The target was a PIN domain-containing protein from a Candidatus Bathyarchaeota archaeon.

Target sequence: MSLVIDASILVDIFAPREGTRRKLAIELLRLARGKPKYAPNLLLIELAGVISRYDADLARLAIDYARKNMVLLDEATIFFSCLDIALKTGCRAADAYYIAAAELTKSTLISNDRTQVENARRAGIRAYYLVEEHDTVFKRLKSR

Starting binder sequence: QKFQEEAKEEIKQMNPEELEDALDFLEDLLEAYESKHGSESGSSSFSSFFKEMIEIIRKKLAKQ

The two are predicted to dock like this:
Amino acid sequence: MSLVIDASILVDIFAPREGTRRKLAIELLRLARGKPKYAPNLLLIELAGVISRYDADLARLAIDYARKNMVLLDEATIFFSCLDIALKTGCRAADAYYIAAAELTKSTLISNDRTQVENARRAGIRAYYLVEEHDTVFKRLKSR
Amino acid sequence: QKFQEEAKEEIKQMNPEELEDALDFLEDLLEAYESKHGSESGSSSFSSFFKEMIEIIRKKLAKQ
């Protein structure tokens, strides 16, 4: 089982958050060790923008983690899929990037952004809202 | 720093499964940091902090 992991998961680890969300995100990453993890390069910009509000060094750390532990899809690979998805669904630009990454890699999208999950499902992508659906996600990761 | 103090406090409250999850993540995080920046000896590096946290977790798990 390969995954697309969006910025909200890493933000829950590196930014000030309630402990429950952080623990779920860390457990996800542990169960996904050794499995392919993808994201668009946009992930890095989102991590920088959100996390640097609290601590620029933590933002750099989150970026280092993502670059080492994930496969980041560049614009040349993903752009036309993003455009097609946005035209078909009317989703937000960032959503189109994550949905396109999931489509191109045939991966399951995991996010703590409910709107992104809903848009992914409308586009035909298997997607889970981790906060509420973590039991299903973790069970699938353990069986594979 | 406030982030470092909060992380230490969270670890005190973790059960063994949560500690194992945190350990695996911290090891991956330390590896990512050091592969980018090298192993640094210094008063305020993330490397020193992550190594300290890993050691604390390992000691707690060894008592189990």

All structures and binding effects described here were predicted by computation, not measured.

The first design combined E6M, Y33H and F46A and was predicted to strengthen binding. In the binder's first helix, Met6 reached target Pro16 and Arg17, where glutamate had made no lasting contact. His33, in the second helix, kept tyrosine's packing against target Leu61 and added a hydrogen bond to Asp64. Ala46, in the third, still touched target Asp57 but gave up Leu58 and Leu61. The gain could not be assigned to any one mutation, and all three were carried forward.

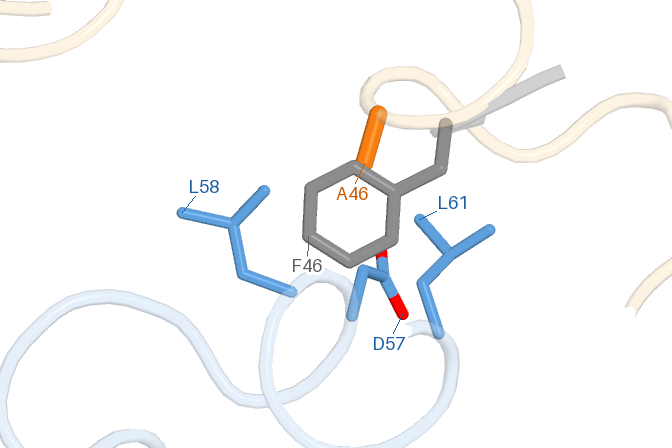
F46A beside target Asp57, Leu58 and Leu61, with the old binder laid onto the new pose, the old side chain gray, the new one orange and target residues blue. Only one of the repeated predictions is pictured each time, with dashes for its possible hydrogen bonds; the text follows the consensus of the predictions, so the two can differ.

F3R, A32Y and S44Y together produced a large predicted loss. Binder Arg3 formed a salt bridge with target Asp55 but abandoned phenylalanine's packing on Phe14 and Leu58, suggesting that charge was a poor substitute for hydrophobic contact. Binder Tyr32 kept target Lys68 but lost Asp64, and the loop residue Tyr44 found no steady partner.

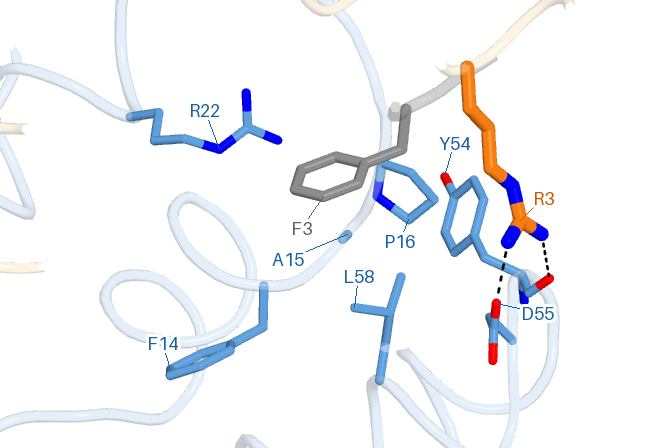
F3R with target Phe14, Pro16, Tyr54, Asp55 and Leu58.

A design carrying K2F, E18D and A46I was less likely to bind, by the model. Binder Phe2 lay against target Pro16 as lysine had, Asp18 gained a salt bridge to target Lys23, and Ile46 recovered target Leu58 and Leu61. These contacts did not explain the loss, although others disappeared elsewhere, including that of binder Met6 with target Arg17.

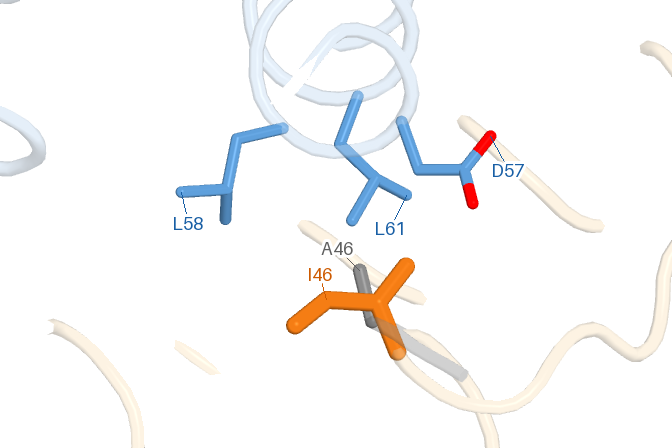
A46I with target Asp57, Leu58 and Leu61.

Introducing F3W, D21N and A22Y gave a predicted gain. Binder Trp3 left target Phe14 but retained Leu58 and hydrogen-bonded to Asp55, a pairing suited to a large ring with a polar NH. In the second helix, Asn21 replaced a salt bridge to target Arg30 with a hydrogen bond and removed a negative charge from beside target Glu27. Binder Tyr22 packed against target Ile26, which alanine had only grazed. This became the best design so far.

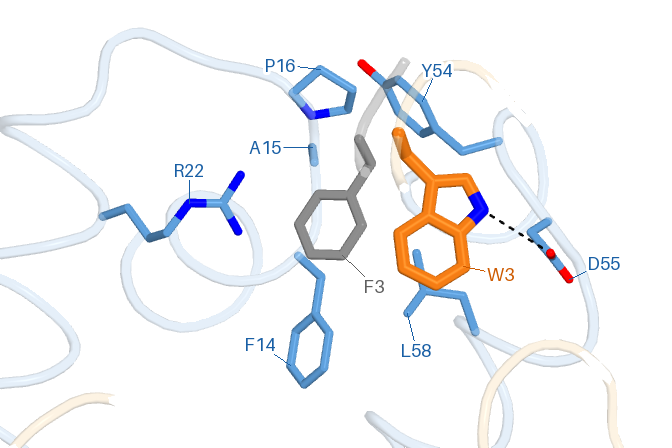
F3W with target Phe14, Pro16, Tyr54, Asp55 and Leu58.

The combination of L29H, H33Y and S44N was predicted to weaken binding greatly. Binder Leu29 had rested on target Phe14, Leu61 and Tyr65. Histidine kept the aromatic neighbors and hydrogen-bonded to the Leu61 backbone, but its polar ring may have suited this hydrophobic patch poorly. Binder Tyr33 lost the hydrogen bond to target Asp64, while Asn44 made closer contact with target Asp57.

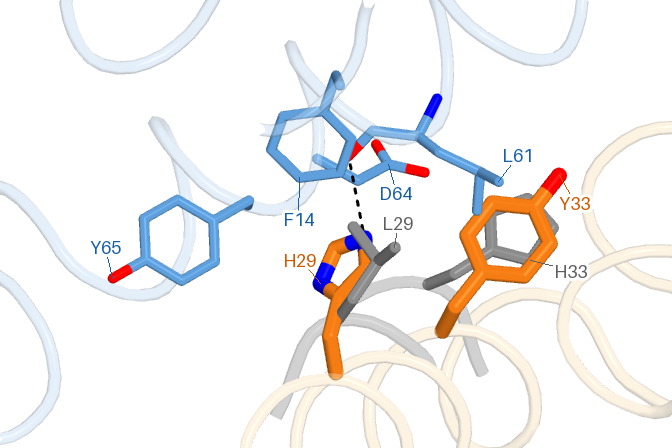
L29H and H33Y with target Phe14, Leu61, Asp64 and Tyr65.

With E10R, F25N and D28L, the binder was far less likely to bind, by the model, and could not be placed reliably on the target. The mutations removed the acids that had paired with target Arg22 and Arg33, along with the ring that had covered target Ile13, Phe14, Leu29 and Tyr65. Any of these changes could have contributed.

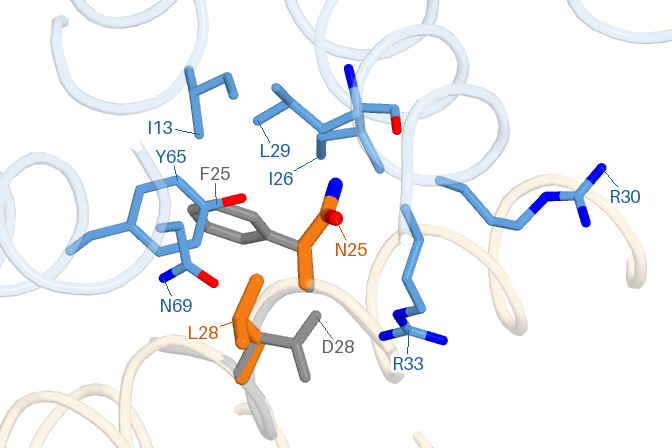
F25N and D28L, laid onto the earlier design's pose, near target Ile13, Leu29, Arg33 and Tyr65.

E10F, E18D and D28S led to a predicted loss. Binder Phe10 packed on target Gly19 and Arg22 but could not form a salt bridge, and Ser28 gave up the one to target Arg33. Binder Asp18 preserved the pairing with target Lys23. The result was consistent with a preference for acids opposite these arginines.

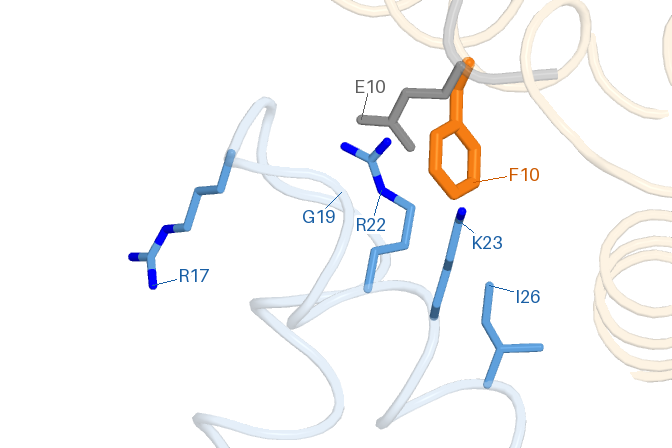
E10F with target Gly19, Arg22 and Lys23.

Pairing N21D with A46L was predicted to weaken binding. Binder Asp21 regained the salt bridge to target Arg30, but also the likely repulsion from Glu27. Binder Leu46 reached target Leu58 and Leu61, and again extra packing from this position came with no overall benefit.

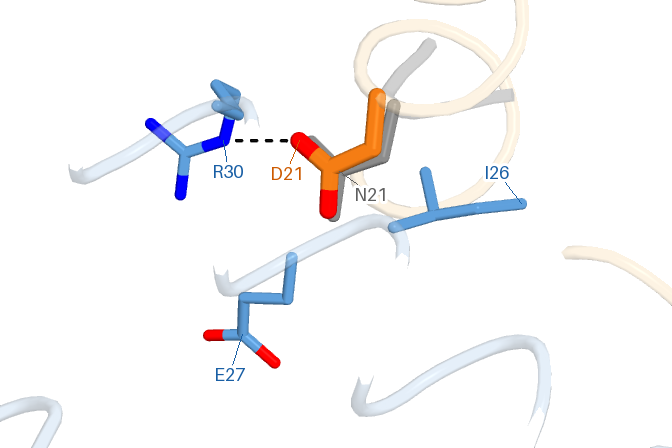
N21D with target Ile26, Glu27 and Arg30.

The design with E18D, A46R and F50W was less likely to bind, by the model. In the binder's third helix, Arg46 touched target Asp57 and Arg60 without forming a salt bridge, and Trp50 added target Phe14 to phenylalanine's contacts with Leu58 and Leu61. Binder Asp18 still paired with target Lys23, but Trp3 lost its hydrogen bond to target Asp55. The larger side chains may have disturbed the fit nearby.

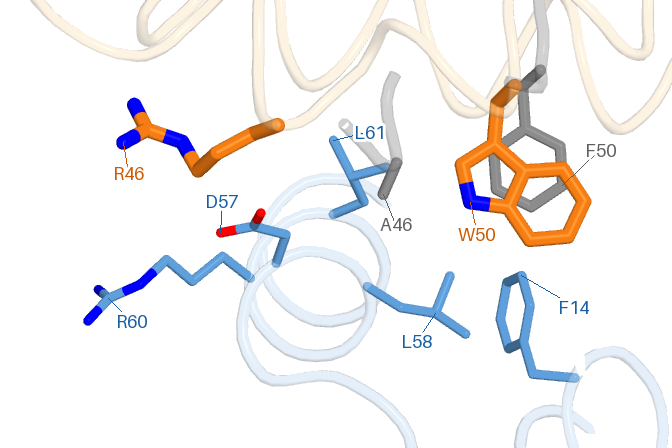
F50W and A46R with target Phe14, Asp57, Leu58, Arg60 and Leu61.

A large predicted loss followed A32I, H33F and K36Y, all in the binder's second helix. Ile32 spread from target Lys68 onto Asp64 and Tyr65, and binder Tyr36 stayed against Asp64 while removing a positive charge near target Arg67. However, binder Phe33 scarcely reached target Leu61, and the hydrogen bonds from binder positions 33 and 37 to Asp64 vanished. That acid probably needed polar partners.

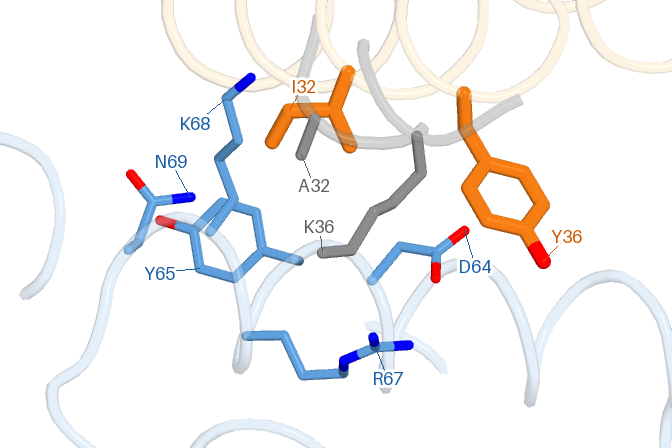
A32I and K36Y with target Asp64, Tyr65, Arg67 and Lys68.

A7G, E10D and E18N left predicted binding essentially unchanged and were not retained. Binder Gly7 lost alanine's faint contact with target Arg22, while the shorter Asp10 kept the salt bridge to that arginine without packing against it. Binder Asn18 still touched target Lys23 but no longer paired with its charge.

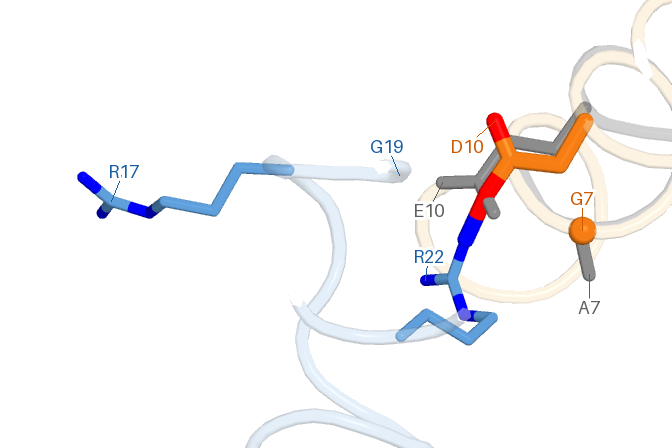
E10D and A7G with target Arg17, Gly19 and Arg22.

Combining E10D with D24N was predicted to strengthen binding. Binder Asp10 again held target Arg22, whereas Asn24 gave up a salt bridge and a backbone hydrogen bond to target Arg33 and only brushed Arg30. These local changes did not explain the gain, but packing appeared elsewhere, with binder Met6, Asp28 and Phe50 meeting target Arg17, Tyr65 and Phe14, respectively. Both mutations were kept in the best design so far.

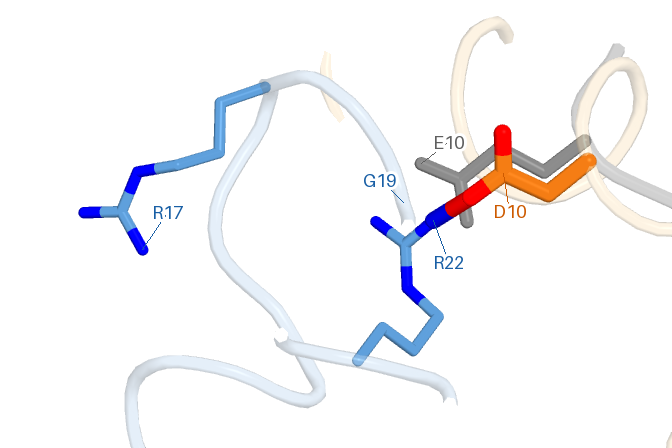
E10D with target Arg17, Gly19 and Arg22.

A32N and F49Y made the binder much less likely to bind, by the model. Binder Asn32 touched target Lys68 as alanine had, and position 49 made no stable contact before or after. Elsewhere, binder Trp3 lost its hydrogen bond to target Asp55, and binder Asp28 its salt bridge to target Arg33. The larger residue at position 32 may have shifted the helix, though the contacts did not establish this.

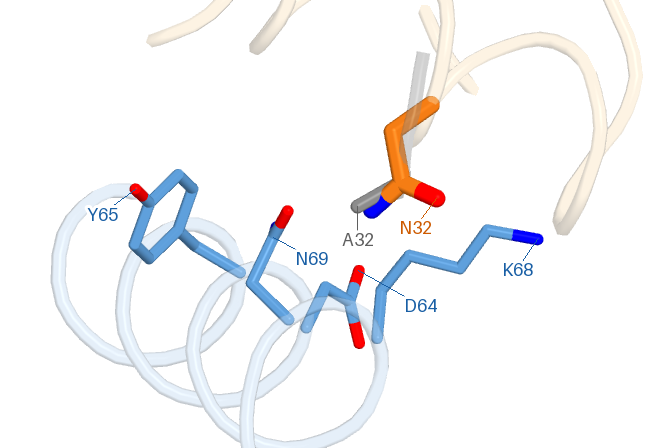
A32N with target Asp64, Tyr65, Lys68 and Asn69.

The mutations N21P, F25L and L29V brought no appreciable predicted change and were not carried forward. Binder Pro21 kept its packing on target Ile26 and Arg30 without the hydrogen bond. Binder Leu25 lost target Phe14 and Ile26 but held Ile13, Leu29 and Tyr65, and binder Val29 retained all of leucine's partners. The hydrophobic patch apparently tolerated smaller nonpolar residues in this setting.

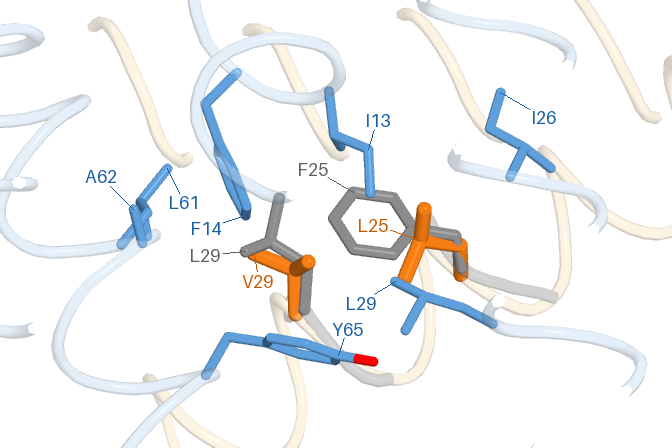
F25L and L29V with target Ile13, Phe14, Ile26, Leu29, Leu61 and Tyr65.

F25V, E31Y and A32R were predicted to weaken binding severely, leaving no dependable model of the complex. Valine may have been too short to cover the patch around target Ile13 and Tyr65, and binder Arg32 would have put a bulky positive group beside target Lys68. Binder Glu31 had had no consistent contact to lose.

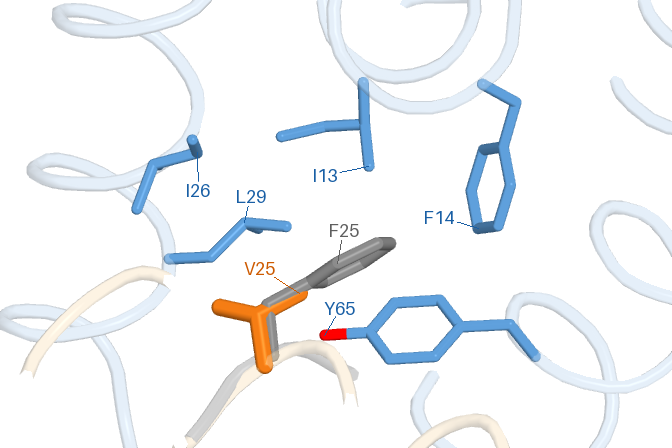
F25V with target Ile13, Phe14, Ile26, Leu29 and Tyr65.

W3I, Y22I and F25L gave a large predicted loss, with the binder's position left uncertain. The replaced rings had contacted the target around Asp55 and Leu58, at Arg22 and Ile26, and across the hydrophobic patch. Because F25L had been tolerated in another combination, the loss more plausibly arose from the other mutations or from shrinking all three together.

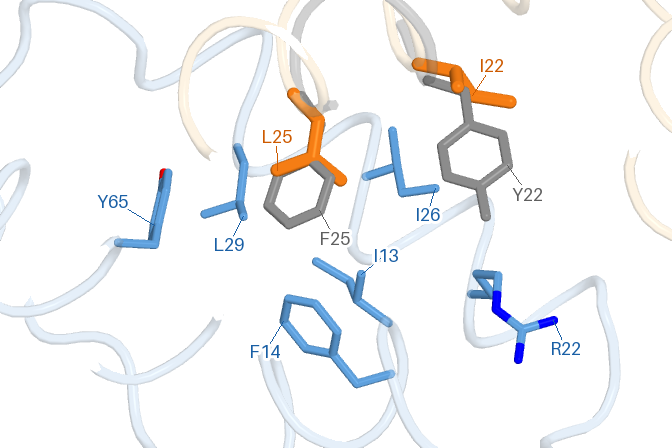
F25L and Y22I with target Ile13, Phe14, Arg22, Ile26, Leu29 and Tyr65.

The best design overall carried F3W, E6M, E10D, D21N, A22Y, D24N, Y33H and F46A. It had a confidently modelled interface and was far more likely to bind than the starting design, by the model.

Final binder sequence: QKWQEMAKEDIKQMNPEELENYLNFLEDLLEAHESKHGSESGSSSASSFFKEMIEIIRKKLAKQ

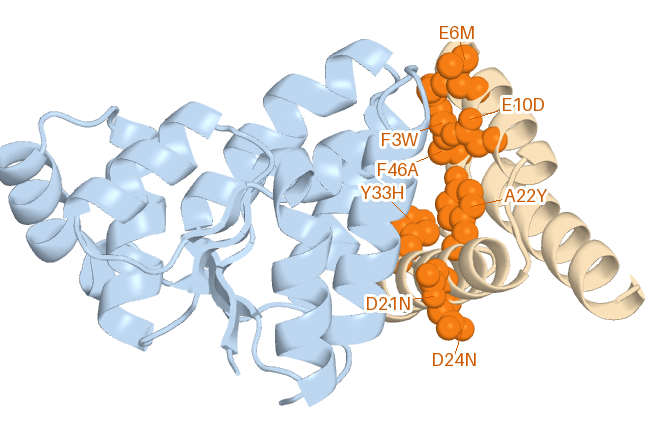
The whole final complex, with the target pale blue, the binder pale orange and side chains that differ from the start as orange spheres.

Although mutations were only tried in groups, the predictions favored a hydrophobic center, with binder Phe25, Leu29 and Phe50 covering target Ile13, Phe14, Ile26, Leu29, Leu58, Leu61 and Tyr65, flanked by aromatic rings at binder positions 3 and 22. Around it, they favored acids at binder positions 10 and 28 facing target Arg22 and Arg33, a neutral residue at 21 near target Glu27, and histidines at 33 and 37 hydrogen-bonding to target Asp64. They disfavored designs with polar residues at binder positions 25 or 29, without the acid at 10 or 28, or with anything larger than alanine at 32 or 46, even where the added bulk made new contacts.